# Editing a minibinder against a Brochothrix DUF4312 protein

The surface this binder covers is a helix and the neighbouring strand edge of a DUF4312 domain-containing protein from Brochothrix. It mixes hydrophobic patches with polar and positively charged side chains. The starting minibinder, 80 residues long, lays its strands across this face and also meets the target's C-terminal tail.

Target sequence: MANVKEKTTEIVTVKGSGSQKKQAFASALNTIHNQILKSANDVIVRIEPIDIEIITAEAVNSTERFLFFFMPRKRVDYHVELKVTIELTKIIVDKVPFVNKQKKTYERLSLPKRKRKKLEV

Starting binder: GTVEVTYRGKTFDVPIQPPDPPGKPQEVKEDENITIFLSATPEEQNGEKYVWVSVFPFRDEDDDEVLNLSAVMEAVPLNN

In silico complex, binder last:
Amino acid sequence: MANVKEKTTEIVTVKGSGSQKKQAFASALNTIHNQILKSANDVIVRIEPIDIEIITAEAVNSTERFLFFFMPRKRVDYHVELKVTIELTKIIVDKVPFVNKQKKTYERLSLPKRKRKKLEV
Amino acid sequence: GTVEVTYRGKTFDVPIQPPDPPGKPQEVKEDENITIFLSATPEEQNGEKYVWVSVFPFRDEDDDEVLNLSAVMEAVPLNN
Repeated sequence: MANVKEKTTEIVTVKGSGSQKKQAFASALNTIHNQILKSANDVIVRIEPIDIEIITAEAVNSTERFLFFFMPRKRVDYHVELKVTIELTKIIVDKVPFVNKQKKTYERLSLPKRKRKKLEV
Repeated sequence: GTVEVTYRGKTFDVPIQPPDPPGKPQEVKEDENITIFLSATPEEQNGEKYVWVSVFPFRDEDDDEVLNLSAVMEAVPLNN
């Protein structure tokens, strides 16, 4: 059987924000899969951040007011732009040895099965 | 729905959130020194539906955010 699984390395740039520094980082990292999946021709099964370069890190101070109380509150919003080196694990679709079968045309919509899934880290 | 995530022997239920715009990751203190950001997003690749589960552990000990090397984003099949 040909090896259809491949690991490659890519670099992506992502932005994030939050009321805490770690939240800004997590927010940025959480956008990676969406960016990768939008452009992928292969099935992506795993993405691992292996390096992070900080392009921008900003603490934005502001004052928040509530009309009812007129009591200003200080807010700090953190913003990051990160250049992340990622390792992708892919299934190379063109290498999958599909088996030819003949079947009648589907005439009804099947109800999807819903399963609880889990991931162990 | 939810997906169950196990990290360092502890189990967390992560709500599946809409993908656009990406939701804010769920923040959970795993212990005094580790904060985990968790998210589960439904996605579709080549007609197959998945839930992308993301785990971003941060160590709190040094006042700096240190990404743990065990950070991972992984596809979990939804309809099989």

All structures and binding outcomes here are computed predictions, and none has been measured. Each variant is made from the current lead, the best design so far. Target residues are labelled as such, and all others belong to the binder.

1. What does Glu43→Trp/Val76→Tyr do? Glu43 hydrogen-bonds to target His33 and rests against target Leu37, while Val76 touches target Lys117. Prediction: binding is essentially unchanged. Trp43 keeps only the leucine contact, and Tyr76 has no steady partner. Thr41 picks up a hydrogen bond to target His33, which may offset the loss. The starting design remains the current lead.

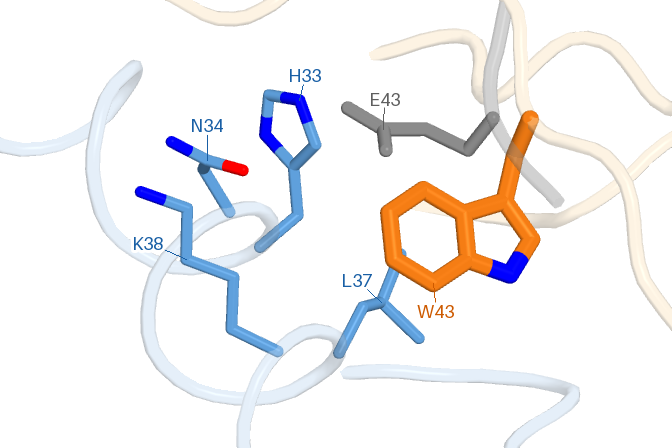
Glu43→Trp beside target His33 and Leu37, with the old side chain gray, the new one orange and target residues blue. Here and below, any dashes link polar atoms that lie close in one sampled model; the text counts only contacts that most of the models share.

2. How does Asn46→Leu/Glu65→Asp fare? Asn46, in a loop, grazes target Asn41, Asp42 and Val43, and Glu65 hydrogen-bonds to the backbone of target Lys22. Prediction: affinity rises, and both edits are carried forward. Leu46 settles against target Val43, and Asp65 forms a salt bridge with target Lys22. The hydrophobic contact, the charge pairing or both could be responsible.

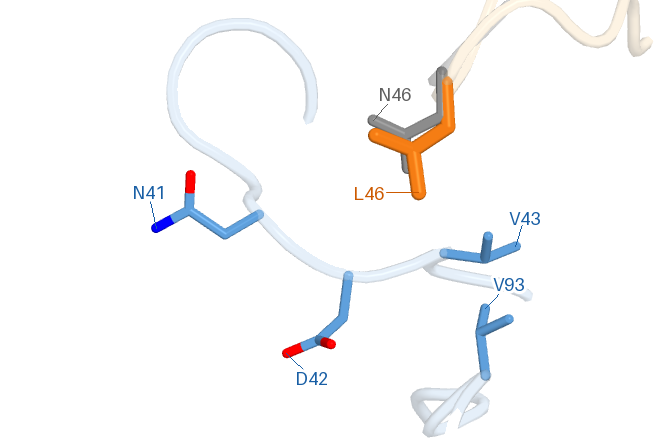
Asn46→Leu near target Asn41, Asp42, Val43 and Val93.

3. What follows from Glu27→Gln/Ala75→Pro? Glu27 hydrogen-bonds to target Gln23, and Ala75 pairs backbone to backbone with target Val45. Prediction: binding stays about level, and neither edit is kept. Gln27 only brushes the target. Proline, having no amide hydrogen, loses the backbone bond but still touches target Val45, so that one bond appears dispensable.

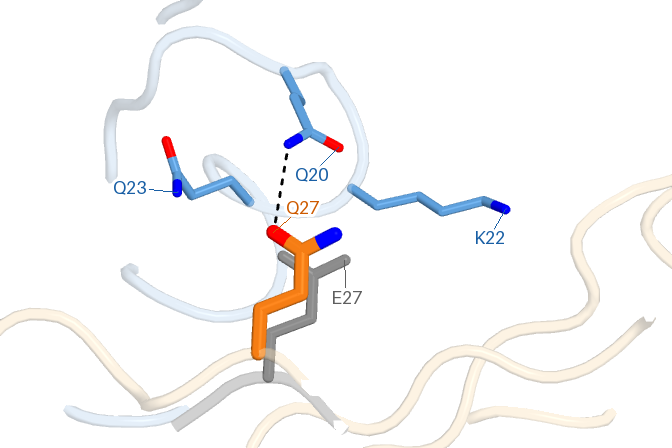
Glu27→Gln near target Gln20, Lys22 and Gln23.

4. What about Trp52→Asp/Asn79→Asp? Trp52 reaches from a binder strand across target His33, Leu37 and Ile44 through Ile47, while Asn79 has no steady contact. Prediction: this variant is expected to be a far weaker binder. Asp52 reaches only target His33, and Asp79 gains a salt bridge to target Lys117. The likely cost is replacing a broad ring that bridges helix and strand with a small charge.

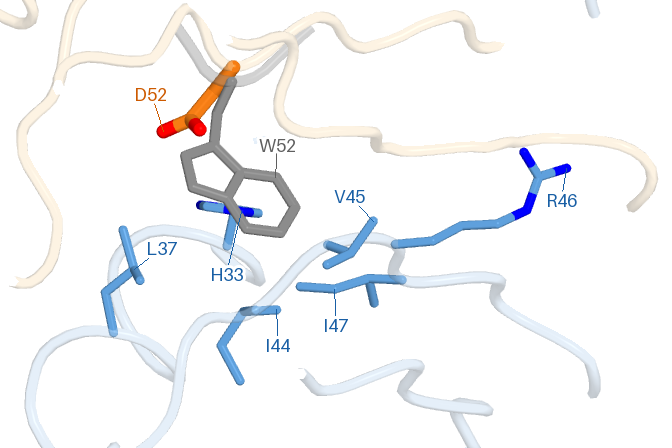
Trp52→Asp with target His33, Leu37 and Ile44 through Ile47.

5. Does Thr6→Ser/Val55→Ala matter? Neither strand residue steadily touches the target in the current lead. Prediction: binding is reduced. The replacements make no steady contact either, while Glu27 loses its bond to target Gln23 and Leu46 leaves target Val43. Beta-branched residues favor strands, so removing two may loosen the binder's sheet.

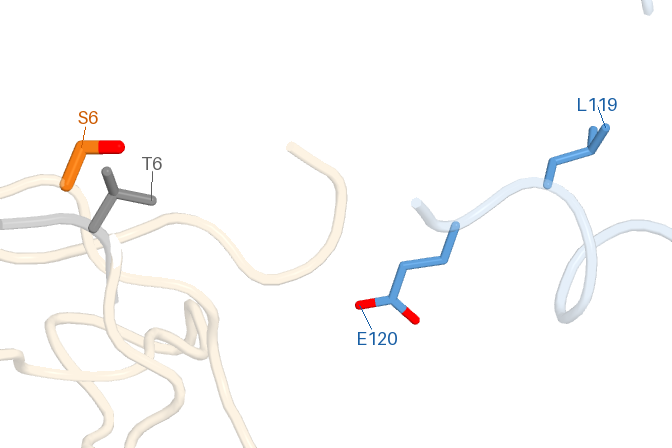
Thr6→Ser near target Leu119 and Glu120.

6. What happens with Glu74→Gln, at a strand position that forms a salt bridge with target Arg46? Prediction: affinity holds about steady, and the current lead keeps Glu74. Gln74 hydrogen-bonds to the same arginine, suggesting that a neutral polar partner is enough here.

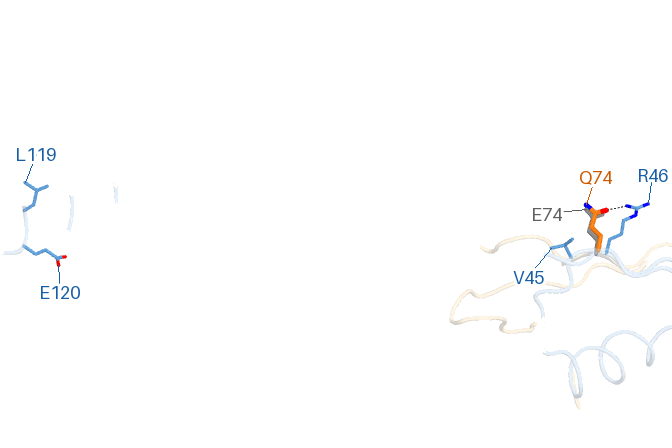
Glu74→Gln beside target Val45, Arg46 and Leu119.

7. What comes of Val51→Leu, at a strand position with no steady target contact? Prediction: the variant is a better predicted binder and becomes the current lead. Leu51 also stays off the target, and Tyr50 replaces Leu46 against target Val43. The contacts do not clearly explain the gain, though packing within the binder may have shifted.

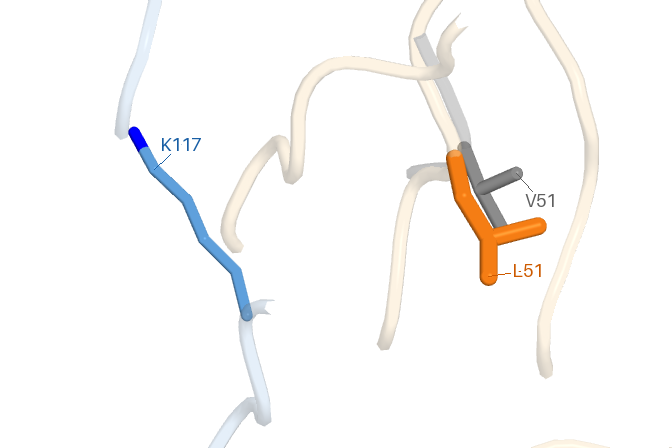
Val51→Leu with target Lys117.

8. How does Thr6→Glu compare? In the current lead, Thr6 touches target Glu120 and shares a backbone hydrogen bond with target Val121. Prediction: binding is about the same, so the edit is left behind. Glu6 has no lasting contact, which suggests that this hold on the tail contributes little.

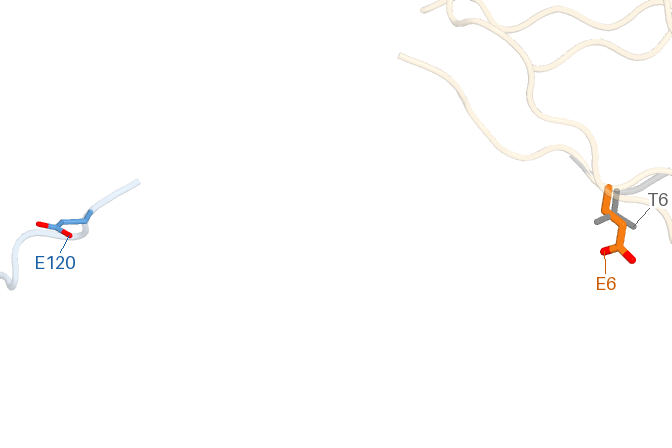
Thr6→Glu near target Glu120.

9. What is the effect of Pro25→Phe/Leu67→Ile? Pro25, in a loop, lies against target Ala26, Ser27 and Asn30, and Leu67 touches target Ile52. Prediction: affinity falls. Phe25 covers the same helix residues, but Ile67 disengages and Ser39 loses its bond to target Asn30. Either a more flexible loop or the lost leucine packing could explain the drop.

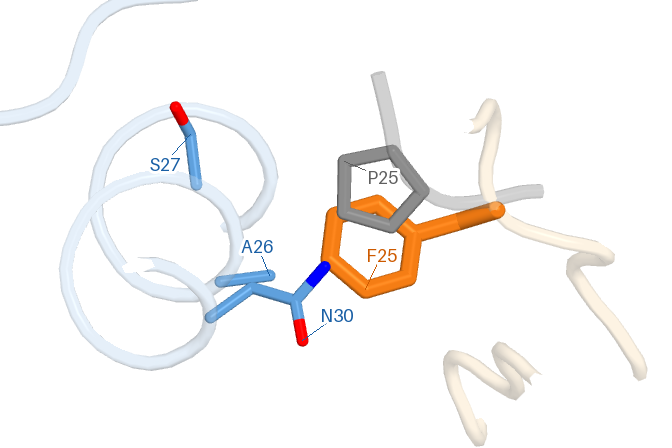
Pro25→Phe against target Ala26, Ser27 and Asn30.

10. And Leu69→Ile, at a loop position without a steady target partner? Prediction: there is no appreciable change in affinity, and the current lead stands. Ile69 reaches target Ile52, and Leu46 returns to target Val43. These added hydrophobic contacts seem too marginal to matter.

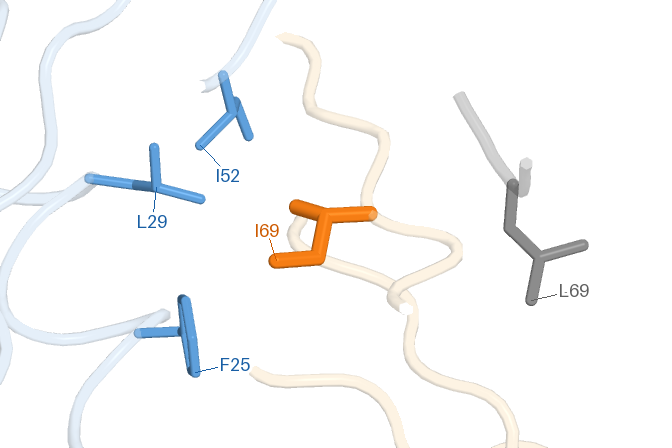
Leu69→Ile near target Phe25, Leu29 and Ile52, with the old binder laid onto the new pose.

11. Where does Phe37→Gln/Glu74→Pro take the design? Phe37 covers target Lys22, Gln23 and Ala26, while Glu74 pairs with target Arg46 and touches target Leu119. Prediction: binding is greatly reduced. The variant cannot be placed reliably on the target, so its contacts are unknown. Losing aromatic cover and putting proline into a strand are both plausible causes.

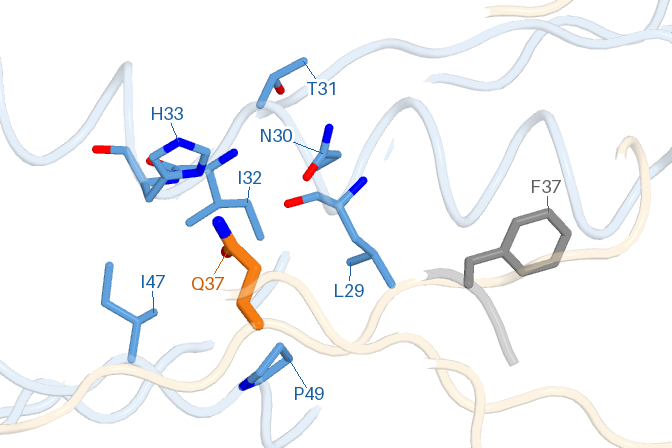
Phe37→Gln, laid onto the earlier design's pose, with target Leu29 through His33, Ile47 and Pro49.

12. What does Thr6→Glu/Asp60→Glu bring? Thr6 meets target Glu120 and Val121, and Asp60 forms a salt bridge with target Lys22. Prediction: this is a comparable predicted binder, and it is not adopted. Neither glutamate holds a steady contact. Asp65 may be enough to satisfy the lysine's charge.

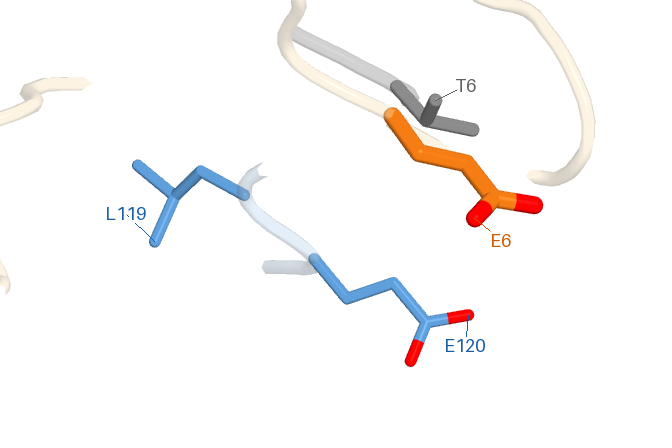
Thr6→Glu near target Leu119 and Glu120.

13. How about Pro25→Asp/Thr41→Ser? Pro25 rests on target Ala26, Ser27 and Asn30, and Thr41 skims target His33. Prediction: affinity falls sharply. Asp25 trades that packing for a hydrogen bond to target Asn30. Ser41 still skims target His33, but Glu43 loses its bond to it. Together with variant 9, this hints that proline's rigid ring matters, although neither variant isolates it.

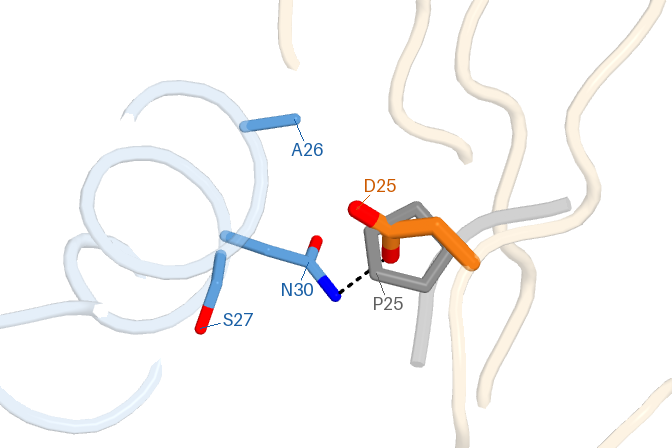
Pro25→Asp beside target Ala26, Ser27 and Asn30.

14. What results from Pro57→Ile, at a strand position lacking any steady target contact? Prediction: the variant is a poorer predicted binder. Ile57 stays off the target too. Leu67 leaves target Ile52, while contacts appear with target Asn34 and Lys38. These shifts give no clear explanation, but proline may help position the neighbouring Phe56 and Phe58.

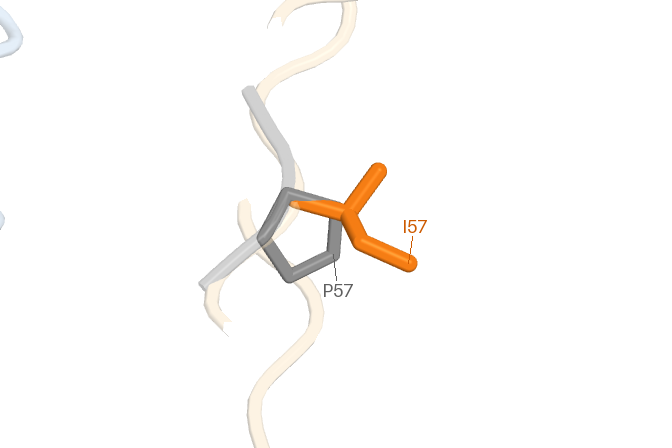
Pro57→Ile, with no target residue close enough to be drawn.

15. How does the design respond to Phe56→Val? The phenylalanine lies on target Ala26, Leu29 and Asn30 in the helix. Prediction: a much weaker binder is expected. Val56 keeps the first two contacts but misses the asparagine, and Met73 shifts from target Ile32 to target Leu29. Valine is still hydrophobic, so this lone edit suggests that the site needs the ring's size and reach.

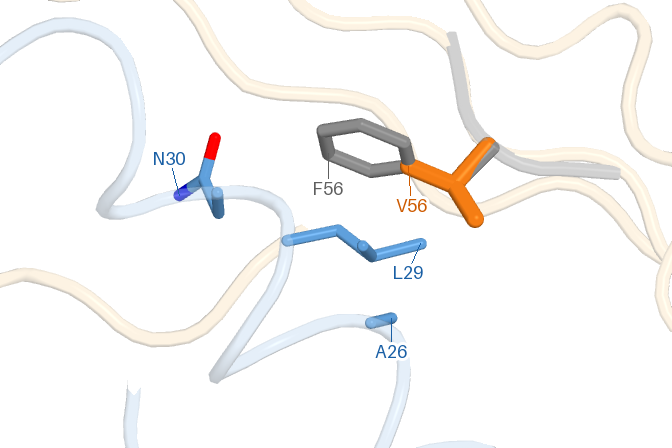
Phe56→Val against target Ala26, Leu29 and Asn30.

16. What does Ser54→Asn/Val76→Phe do? Ser54, on a strand, only just reaches target Asn30 and His33, and Val76 touches target Leu119. Prediction: binding is improved, and both edits join the current lead. Asn54 hydrogen-bonds to both helix residues, while Phe76 has no steady contact. Thr35 also gains a bond to target Lys22. The longer amide, able to donate and accept hydrogen bonds, is a plausible contributor, but it is not tested alone.

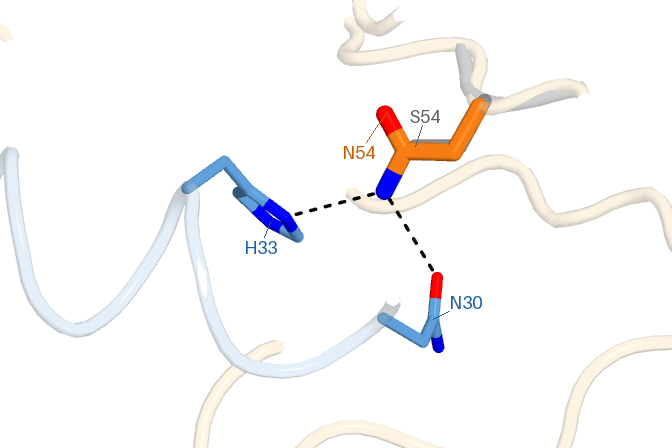
Ser54→Asn with target Asn30 and His33.

17. What happens with Phe37→Tyr/Phe56→Asp? Between them, the two rings cover target Lys22, Gln23, Ala26, Leu29 and Asn30. Prediction: affinity falls steeply, and no trustworthy bound arrangement emerges. Burying a charge at position 56 is probably costly, in keeping with that site's sensitivity in variant 15. The tyrosine's share is unknown.

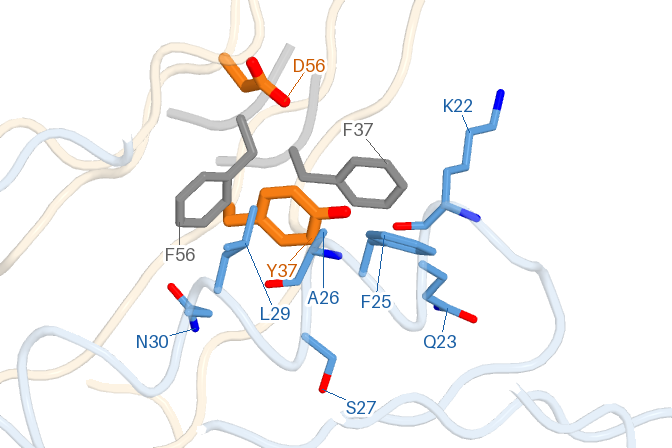
Phe37→Tyr/Phe56→Asp, laid onto the earlier design's pose, near target Lys22, Gln23, Ala26, Leu29 and Asn30.

18. How does Glu27→Gln/Ala75→Met fare? Glu27 now grazes target Gln20 and Lys22, and Ala75 sits against target Val45, paired with its backbone. Prediction: this is a far poorer predicted binder. Gln27 bonds to target Gln20, and Met75 keeps the pairing while adding target Val43. However, Thr35 leaves target Lys22 and Thr41 leaves target His33. Since Gln27 is tolerated in variant 3, the long methionine may be nudging the binder away from the helix.

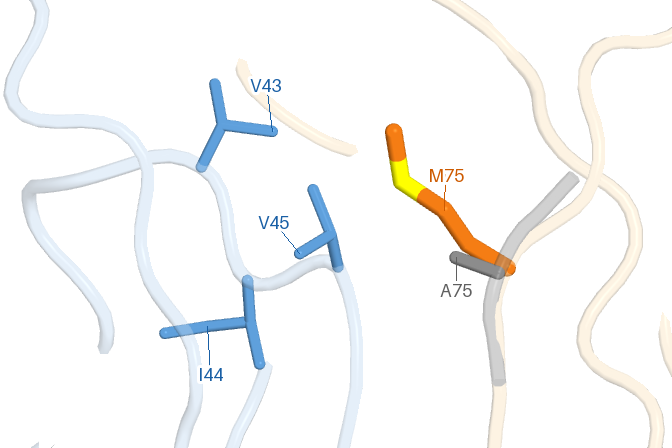
Ala75→Met beside target Val43, Ile44 and Val45.

The best design overall is variant 16, which carries Asn46→Leu/Val51→Leu/Ser54→Asn/Glu65→Asp/Val76→Phe. It is a far better predicted binder than the start, and its interface is modelled with confidence.

Final binder: GTVEVTYRGKTFDVPIQPPDPPGKPQEVKEDENITIFLSATPEEQLGEKYLWVNVFPFRDEDDDDVLNLSAVMEAFPLNN

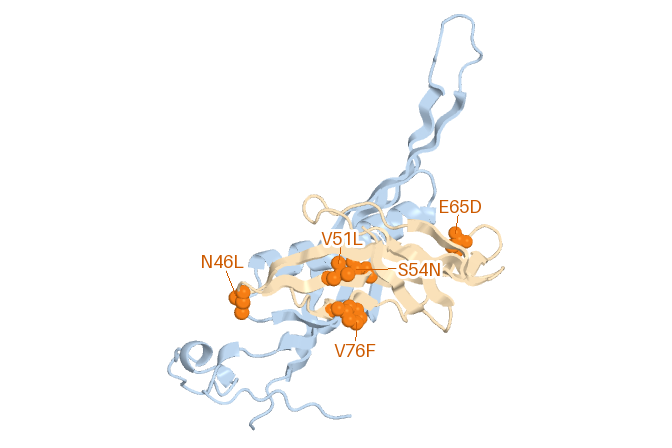
The whole final complex, with the target pale blue, the binder pale orange and side chains that differ from the start as orange spheres.

The predictions favor aromatic cover on this target: Phe37 and Phe56 along the helix, and Trp52 between helix and strand. The evidence is cleanest for Phe56, the only one edited alone. Around these rings, the best model places hydrogen-bonding Asn54 at target Asn30 and His33, acidic Asp65 at target Lys22 and hydrophobic Leu46 at target Val43. Met73 and Ala75 pair with the target's strand edge, and either glutamate or glutamine at position 74 suits target Arg46.

The predictions also favor a compact residue at binder position 75, prolines at 25 and 57, and leucine at 51, even though the last two make no steady target contact. They argue against shrinking the central rings or replacing them with polar or charged groups, trimming beta-branched strand residues, and adding bulk at the strand edge at the expense of contacts with the helix.